User: Which surface of the target does this minibinder cover?

The target, a ferroxidase from Agaricomycotina or one domain of it: MNPSPLSAEDYHKLSDRAMDNILESLEEAIDAGVGRNAEEGWESGVLTLSCGPHGTYVLNKQPPNQQIWLSSPLSGPKRYDYSLGVWFYTRDGSTLKQLMEAELAELAGESVGVWVERR

The starting binder: MKLSDEEKKKLYKEIREEAEKMSLKELIELMKSLEANGFYDPEIGEIVFNVLAERNAEEAAEQ

Predicted starting complex, target first:
Amino acid sequence: MNPSPLSAEDYHKLSDRAMDNILESLEEAIDAGVGRNAEEGWESGVLTLSCGPHGTYVLNKQPPNQQIWLSSPLSGPKRYDYSLGVWFYTRDGSTLKQLMEAELAELAGESVGVWVERR
Amino acid sequence: MKLSDEEKKKLYKEIREEAEKMSLKELIELMKSLEANGFYDPEIGEIVFNVLAERNAEEAAEQ
Repeated sequence: MNPSPLSAEDYHKLSDRAMDNILESLEEAIDAGVGRNAEEGWESGVLTLSCGPHGTYVLNKQPPNQQIWLSSPLSGPKRYDYSLGVWFYTRDGSTLKQLMEAELAELAGESVGVWVERR
Repeated sequence: MKLSDEEKKKLYKEIREEAEKMSLKELIELMKSLEANGFYDPEIGEIVFNVLAERNAEEAAEQ
């Protein structure tokens, strides 16, 4: 899957939407009592999710590459491109939504819904 | 100000060396500061992200 070029305006619109959706998903999960010791943060284009002893997820926008970058304490660094309506990882074709849901479910011991591209 | 290719390489090396001294928390704050100031040098972004990922893996392994 090859990423399509975006205008700078479209990149920011789409990436901000994804970050806002992810943040809202995490806030709802934490408010519902999912994931002990979890704490989210959002400032200056950087989203953090502190998972206590499991470490910290860091997501940030990377405008020069038109990507969203993720540092996962479980699976390491990944860089997501946007194409065909999804943020995807070109190395294996997985999506940001798939990674977040799979890893957070592993850490929390229960399903965690994460909106990314759409609510 | 315009830097030569060699001056850029030296700057990036120095930035990497300084980032490697930072904790995960300090690297996160650096990343936020770069974005807040609109500083979008792709190589600096890559340096900070790579060092952050390494630090993140080190802290997770210490559990």

Reply: It covers a face of strands and adjoining turns, from Glu43 to Arg79, mainly with its second and third helices. All structures and binding effects here are computed, not observed. Each design is built on and compared with the best so far, the incumbent, and its substitutions carry forward only if it improves on it.

User: What does F49N do in the binder's third helix?

Reply: The design is predicted to bind much more weakly. Phe49 lies against the target's Trp69, Leu70, Ser71, Pro77 and Arg79, and with asparagine no reliable complex emerges. A small polar amide probably cannot replace a broad ring on this patch.

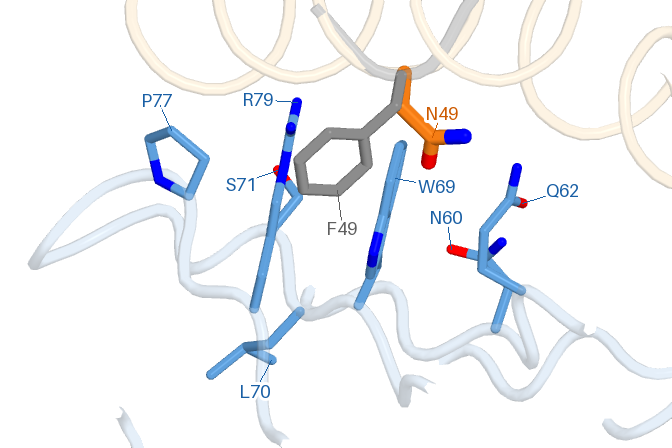
F49N near target Trp69, Pro77 and Arg79, with the old side chain gray, the new one orange and target residues blue. These views use one predicted model apiece and draw its polar contacts as dashes; only those that persist from model to model count as bonds in the text.

User: And L52K, a turn further along?

Reply: It is expected to reduce affinity sharply. Leu52 rests on the target's Val58, whereas the lysine design cannot be placed with confidence. Burying a charge against valine is likely costly.

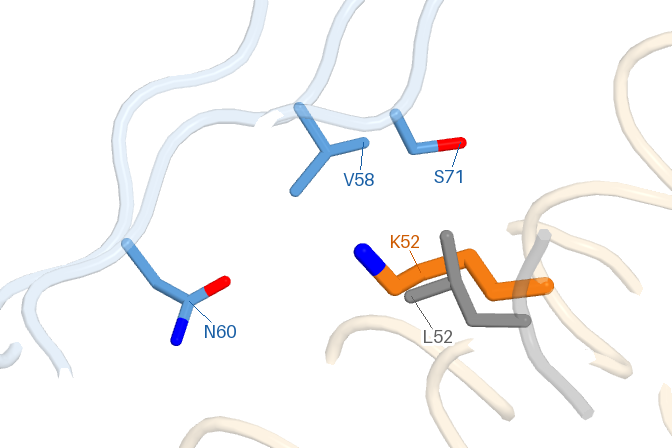
L52K beside target Val58, Asn60 and Ser71.

User: What about L24T in the second helix?

Reply: This is predicted to be very harmful. Leu24 only grazes the target's Thr56, yet threonine leaves the binding arrangement uncertain. So faint a contact does not explain the result; the leucine may support the binder's own fold.

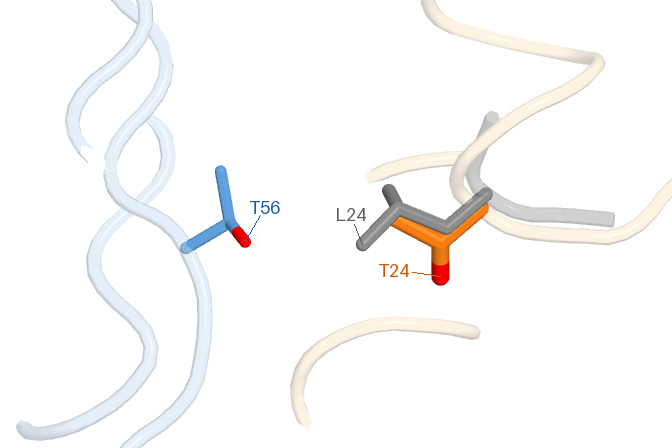
L24T near target Thr56.

User: How does the charge reversal K32E fare?

Reply: Binding is predicted to be weaker. Lys32 lies along the target's Glu43, Ser44 and Val46, forming a salt bridge with Glu43. Glutamate still touches Glu43 and Val46 but loses Ser44 and the bridge, and the like charges presumably repel.

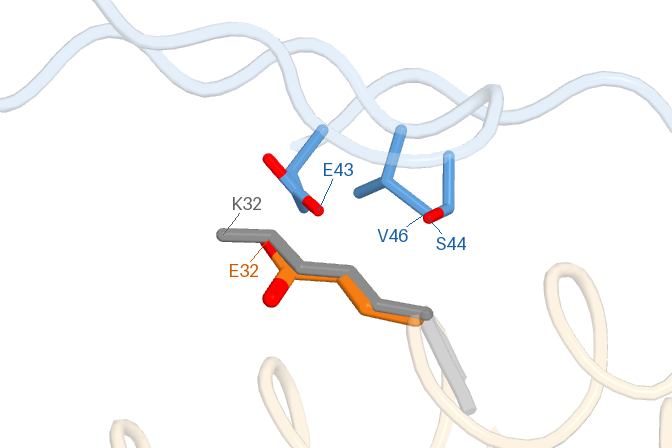
K32E with target Glu43, Ser44 and Val46.

User: What happens with N56H in the third helix?

Reply: It is predicted to be deleterious. Asn56 hydrogen-bonds to the target's Ser71 and Thr56 backbone and touches Pro73. Histidine keeps all this and adds packing on Ser71, but binder Gln63 leaves target Pro53. The larger ring may displace the binder's tail.

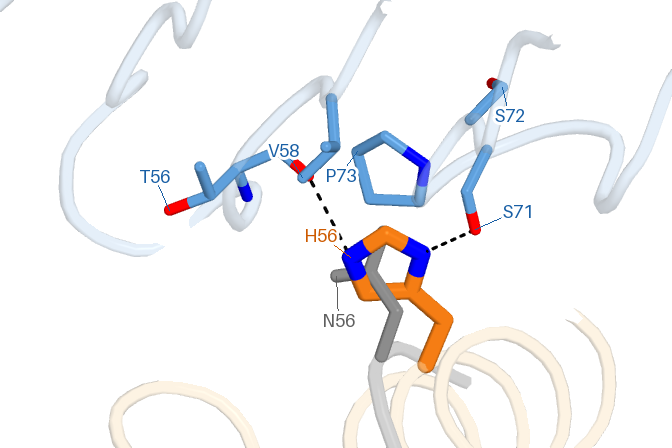
N56H among target Thr56, Ser71 and Pro73.

User: And M31R in the second helix?

Reply: Arginine is expected to reduce affinity. Like methionine, it packs against the target's Val46 and Asn60, and it adds hydrogen bonds to Gln62 and the Lys61 backbone. These may not repay the cost of drawing a charged group out of water.

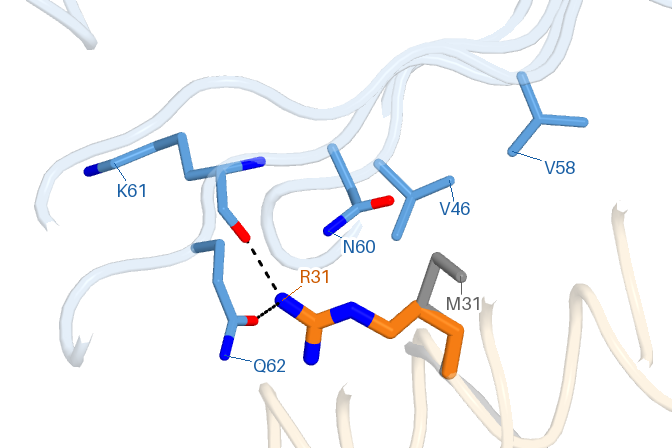
M31R with target Val46, Asn60, Lys61 and Gln62.

User: What if F49M and L52E come together?

Reply: The pair is predicted to be strongly deleterious. No dependable pose replaces the one with Phe49 on the target's Trp69 patch and Leu52 on its Val58. Losing the ring and adding a charge could each hurt, but their shares cannot be separated.

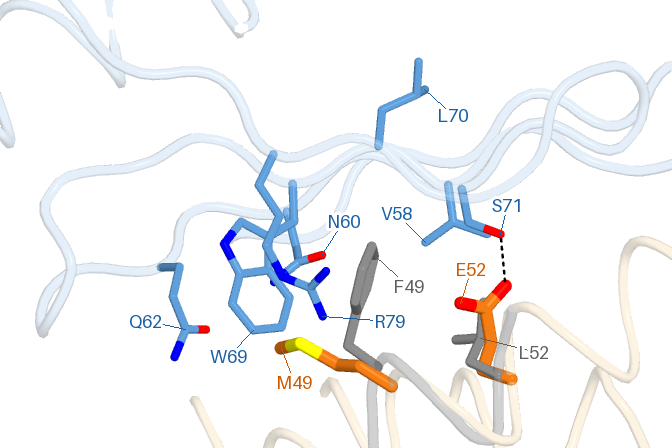
F49M and L52E near target Val58, Trp69 and Arg79.

User: How about A36T in the second helix, with Q63L at the C-terminus?

Reply: Together they are predicted to be neutral, so the incumbent stays. Thr36 hydrogen-bonds to the target's Ser44, which alanine hardly reaches, and Leu63 rests on target Pro53 as glutamine does. Binder Tyr40 and Phe49 lose target Pro63 and Ser71 respectively, so gains and losses may cancel.

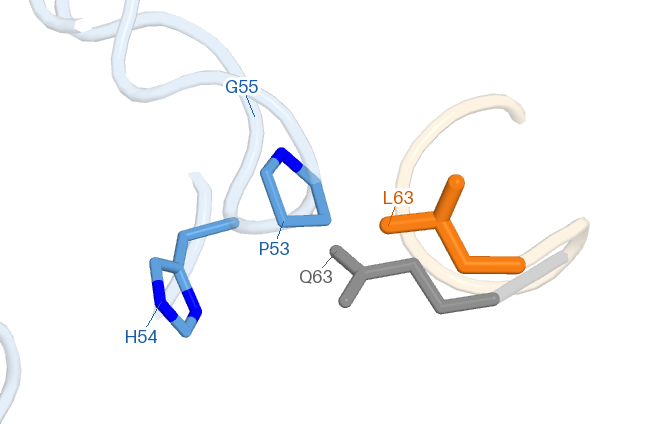
Q63L beside target Pro53 and His54.

User: What does P42A do, early in the third helix?

Reply: This design is predicted to bind more tightly and becomes the incumbent. Proline and alanine both contact the target's Pro64, so the contacts offer no explanation. Alanine may let the start of the helix settle more comfortably.

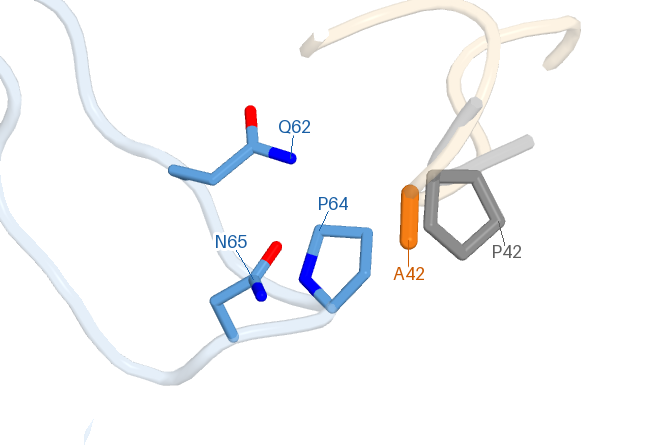
P42A near target Gln62, Pro64 and Asn65.

User: And A36N with A60V, the latter in the third helix?

Reply: The combination is predicted to be harmful. Asn36 gains a hydrogen bond to the target's Ser44, and Val60 meets target Pro73 as alanine does, but binder Asn56 loses a hydrogen bond to the Ser71 backbone. Valine's bulk could be shifting the helix, though neither substitution is isolated.

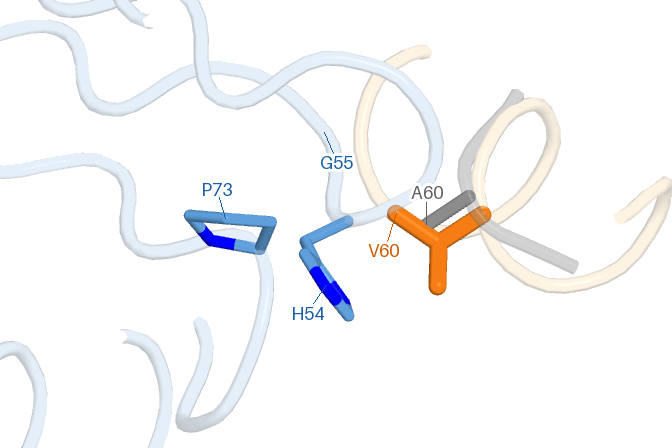
A60V near target His54 and Pro73.

User: What about E35L in the second helix?

Reply: It is expected to enhance affinity, and joins P42A in the incumbent. Glu35 only skims the target's Ser44 and Pro63, while leucine packs onto target Gly45. Glycine leaves backbone exposed, which a nonpolar side chain plausibly covers better than an acid. The gain comes although binder Glu46 loses target Trp69 and binder Asn56 loses Pro73.

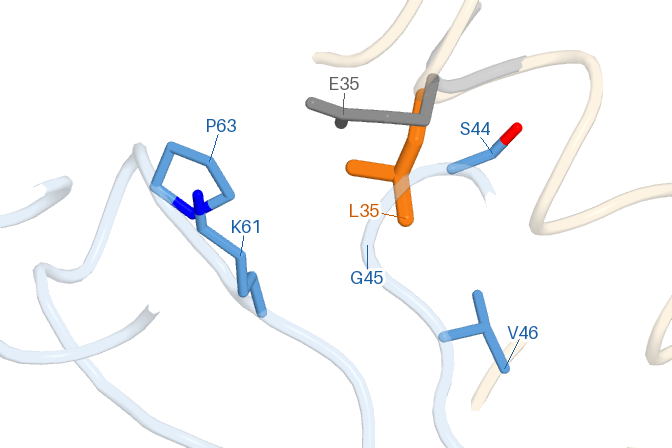
E35L with target Ser44, Gly45 and Pro63.

User: How does L35V fare with D41E, in the loop after that helix?

Reply: Far weaker binding is predicted. Valine gives up leucine's contact with target Gly45 and just brushes Ser44. Asp41 faintly touches the target's Gln62 and Pro64, and glutamate only Pro64. Valine may be too short, but the loop substitution could also contribute.

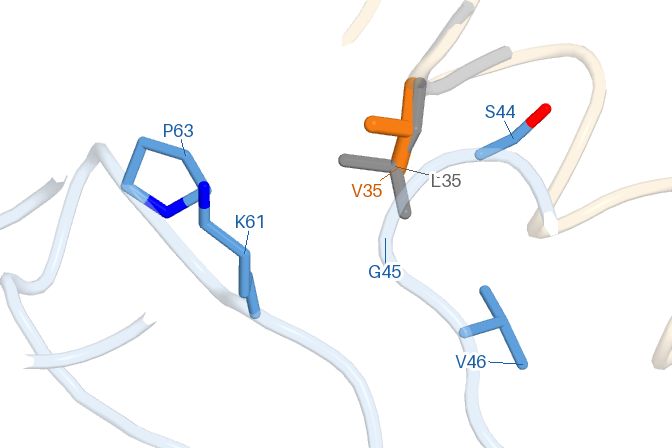
L35V near target Ser44 and Gly45.

User: And L35E with G45T, in the binder's third helix?

Reply: These are expected to reduce affinity greatly. Glu35 makes only glancing contacts around target Gly45. Binder Thr45 hydrogen-bonds to target Gln62, which glycine hardly touches, while binder Tyr40 loses its bond and packing there. New contacts of Tyr40 with target Pro63 and Asn56 with Pro73 evidently do not compensate. Undoing E35L probably costs something, and threonine may crowd the loop.

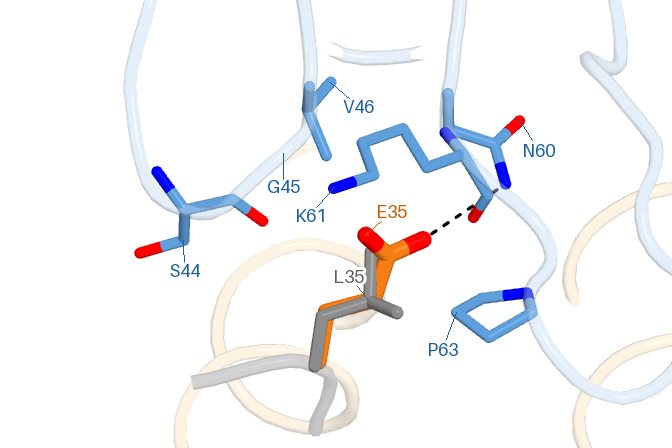
L35E among target Ser44, Gly45 and Lys61.

User: What does S23N do, just before the second helix?

Reply: It is predicted to be harmless, with no gain, and is not kept. Neither serine nor asparagine makes lasting contact with the target, so a polar swap here plausibly matters little.

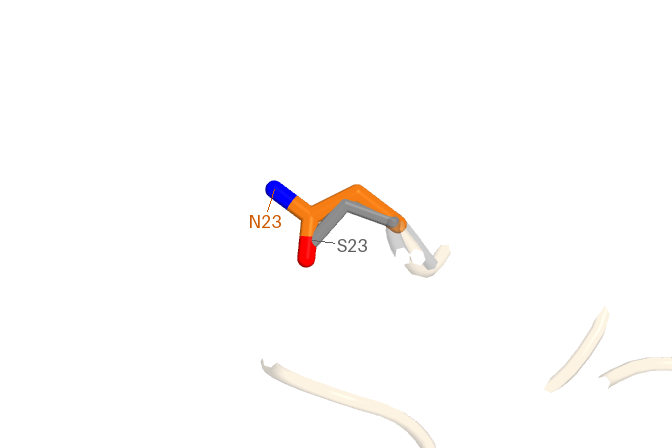
S23N, with no target residue close enough to draw.

User: What about F49L?

Reply: It is predicted to bind far more weakly. Of the target's Trp69, Leu70, Pro77 and Arg79, all reached by the ring, leucine keeps only Trp69. Binder Asn56 regains Pro73 but loses its bond to the Ser71 backbone, and Leu35 leaves target Gly45. Hydrophobicity alone seems insufficient without the ring's breadth.

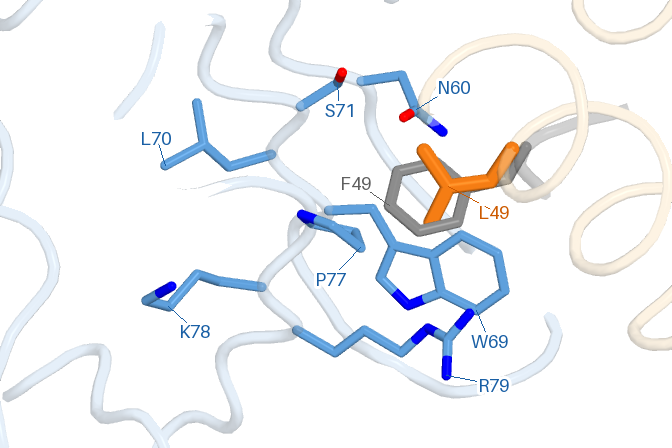
F49L with target Trp69, Leu70, Pro77 and Arg79.

User: And Q63I at the C-terminus?

Reply: Isoleucine is expected to reduce affinity. It sits on the target's Pro53 just as glutamine does, so the contacts leave the loss unexplained.

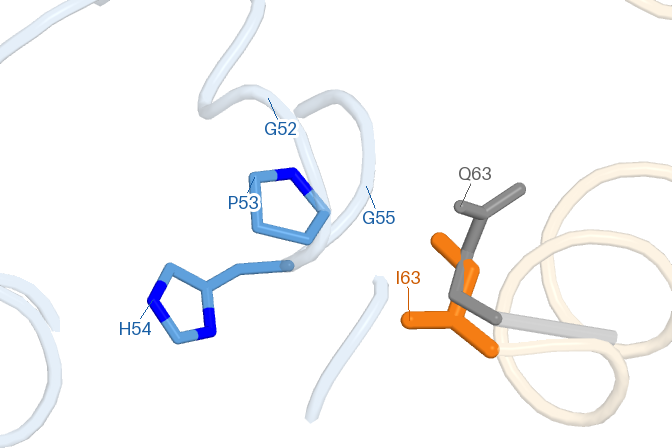
Q63I beside target Pro53 and His54.

User: How do L24Y and I28T do in the second helix?

Reply: They are predicted to be very harmful together. Tyr24 packs on the target's Thr56, which leucine only grazes, and binder Phe49 regains Ser71. However, Thr28 keeps only target Val58, losing isoleucine's contact with Thr48. Thinner nonpolar cover may be responsible, or tyrosine may disturb the fold.

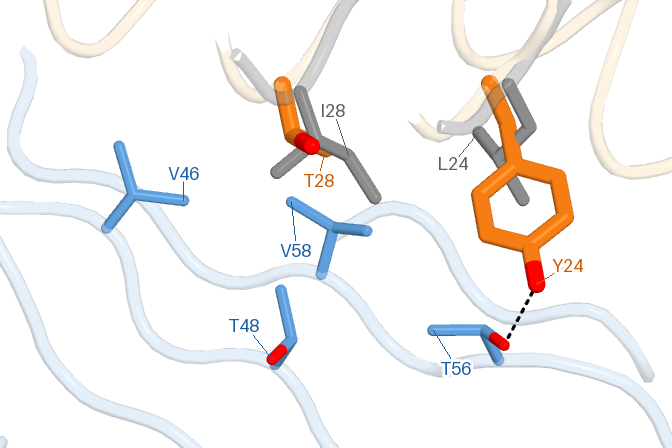
L24Y and I28T near target Thr48, Thr56 and Val58.

User: What happens with Y40E in the loop, plus N56V?

Reply: The pair is predicted to be beneficial and enters the incumbent. Tyr40 hydrogen-bonds to the target's Gln62 and packs on it and Pro64, whereas glutamate merely brushes Pro64. Val56 trades asparagine's hydrogen bonds to target Thr56 and Ser71 for packing on Ser71 and Pro73. Binder Leu24 also settles on Thr56, and Leu35 on target Ser44 and Lys61. Closer nonpolar fit may outweigh the lost bonds, but neither substitution can take the credit alone.

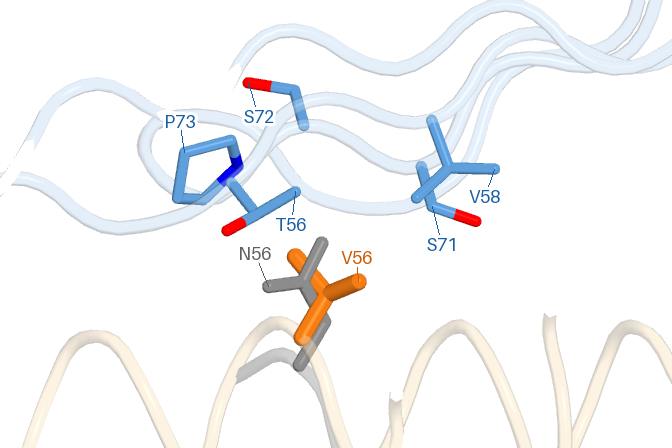
N56V with target Thr56, Ser71 and Pro73.

User: And V51A in the third helix?

Reply: The effect is predicted to be neutral, and the incumbent stands. Neither valine nor alanine holds a steady contact with the target, which may be why trimming is tolerated.

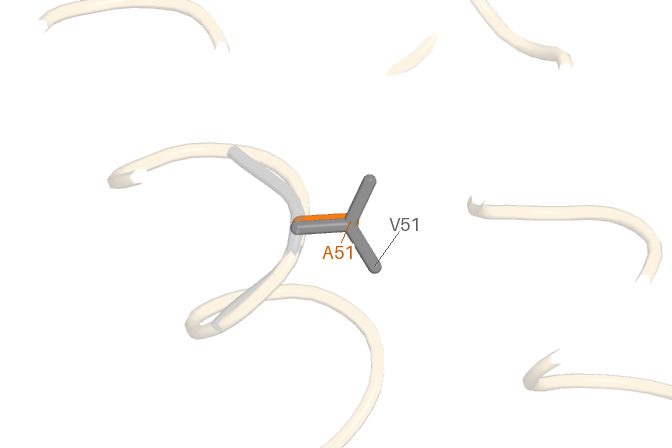
V51A, with no target residue near enough to show.

User: Which design is best overall, and what does this target want?

Reply: The best carries E35L, Y40E, P42A and N56V, and is predicted to bind much more tightly than the start, with a confidently modelled interface.

Its sequence: MKLSDEEKKKLYKEIREEAEKMSLKELIELMKSLLANGFEDAEIGEIVFNVLAERVAEEAAEQ

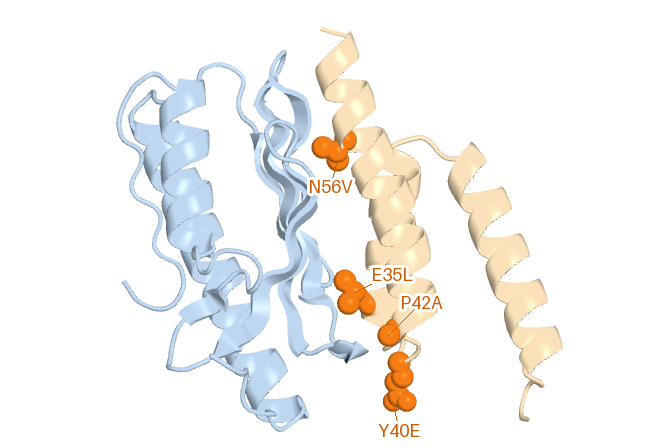
The final complex, with the target pale blue, the binder pale orange and side chains that differ from the start as orange spheres.

The predictions favor a largely nonpolar binder face. Phe49 supplies a broad ring over the target's Trp69, Leu70, Pro77 and Arg79, with Leu52 and Ile28 on Val58, Met31 on Val46 and Asn60, Leu35 over Gly45, and Leu24 by Thr56. Positive Lys32 complements target Glu43. Alanine is favored over proline at binder position 42, while Val56 against target Ser71 and Pro73 is supported only together with Glu40. Binder Phe39 near target Pro64 and the salt bridge from binder Glu46 to Arg79 also appear in the model, but are untested.

The predictions argue against shrinking binder Phe49, placing charges at 31 or 52, or putting an acid at 32 or 35. They also disfavor threonine at 24, histidine at 56 and isoleucine at 63. Extra hydrogen bonds do not by themselves improve predicted affinity; on this surface, well-fitted packing appears to matter more.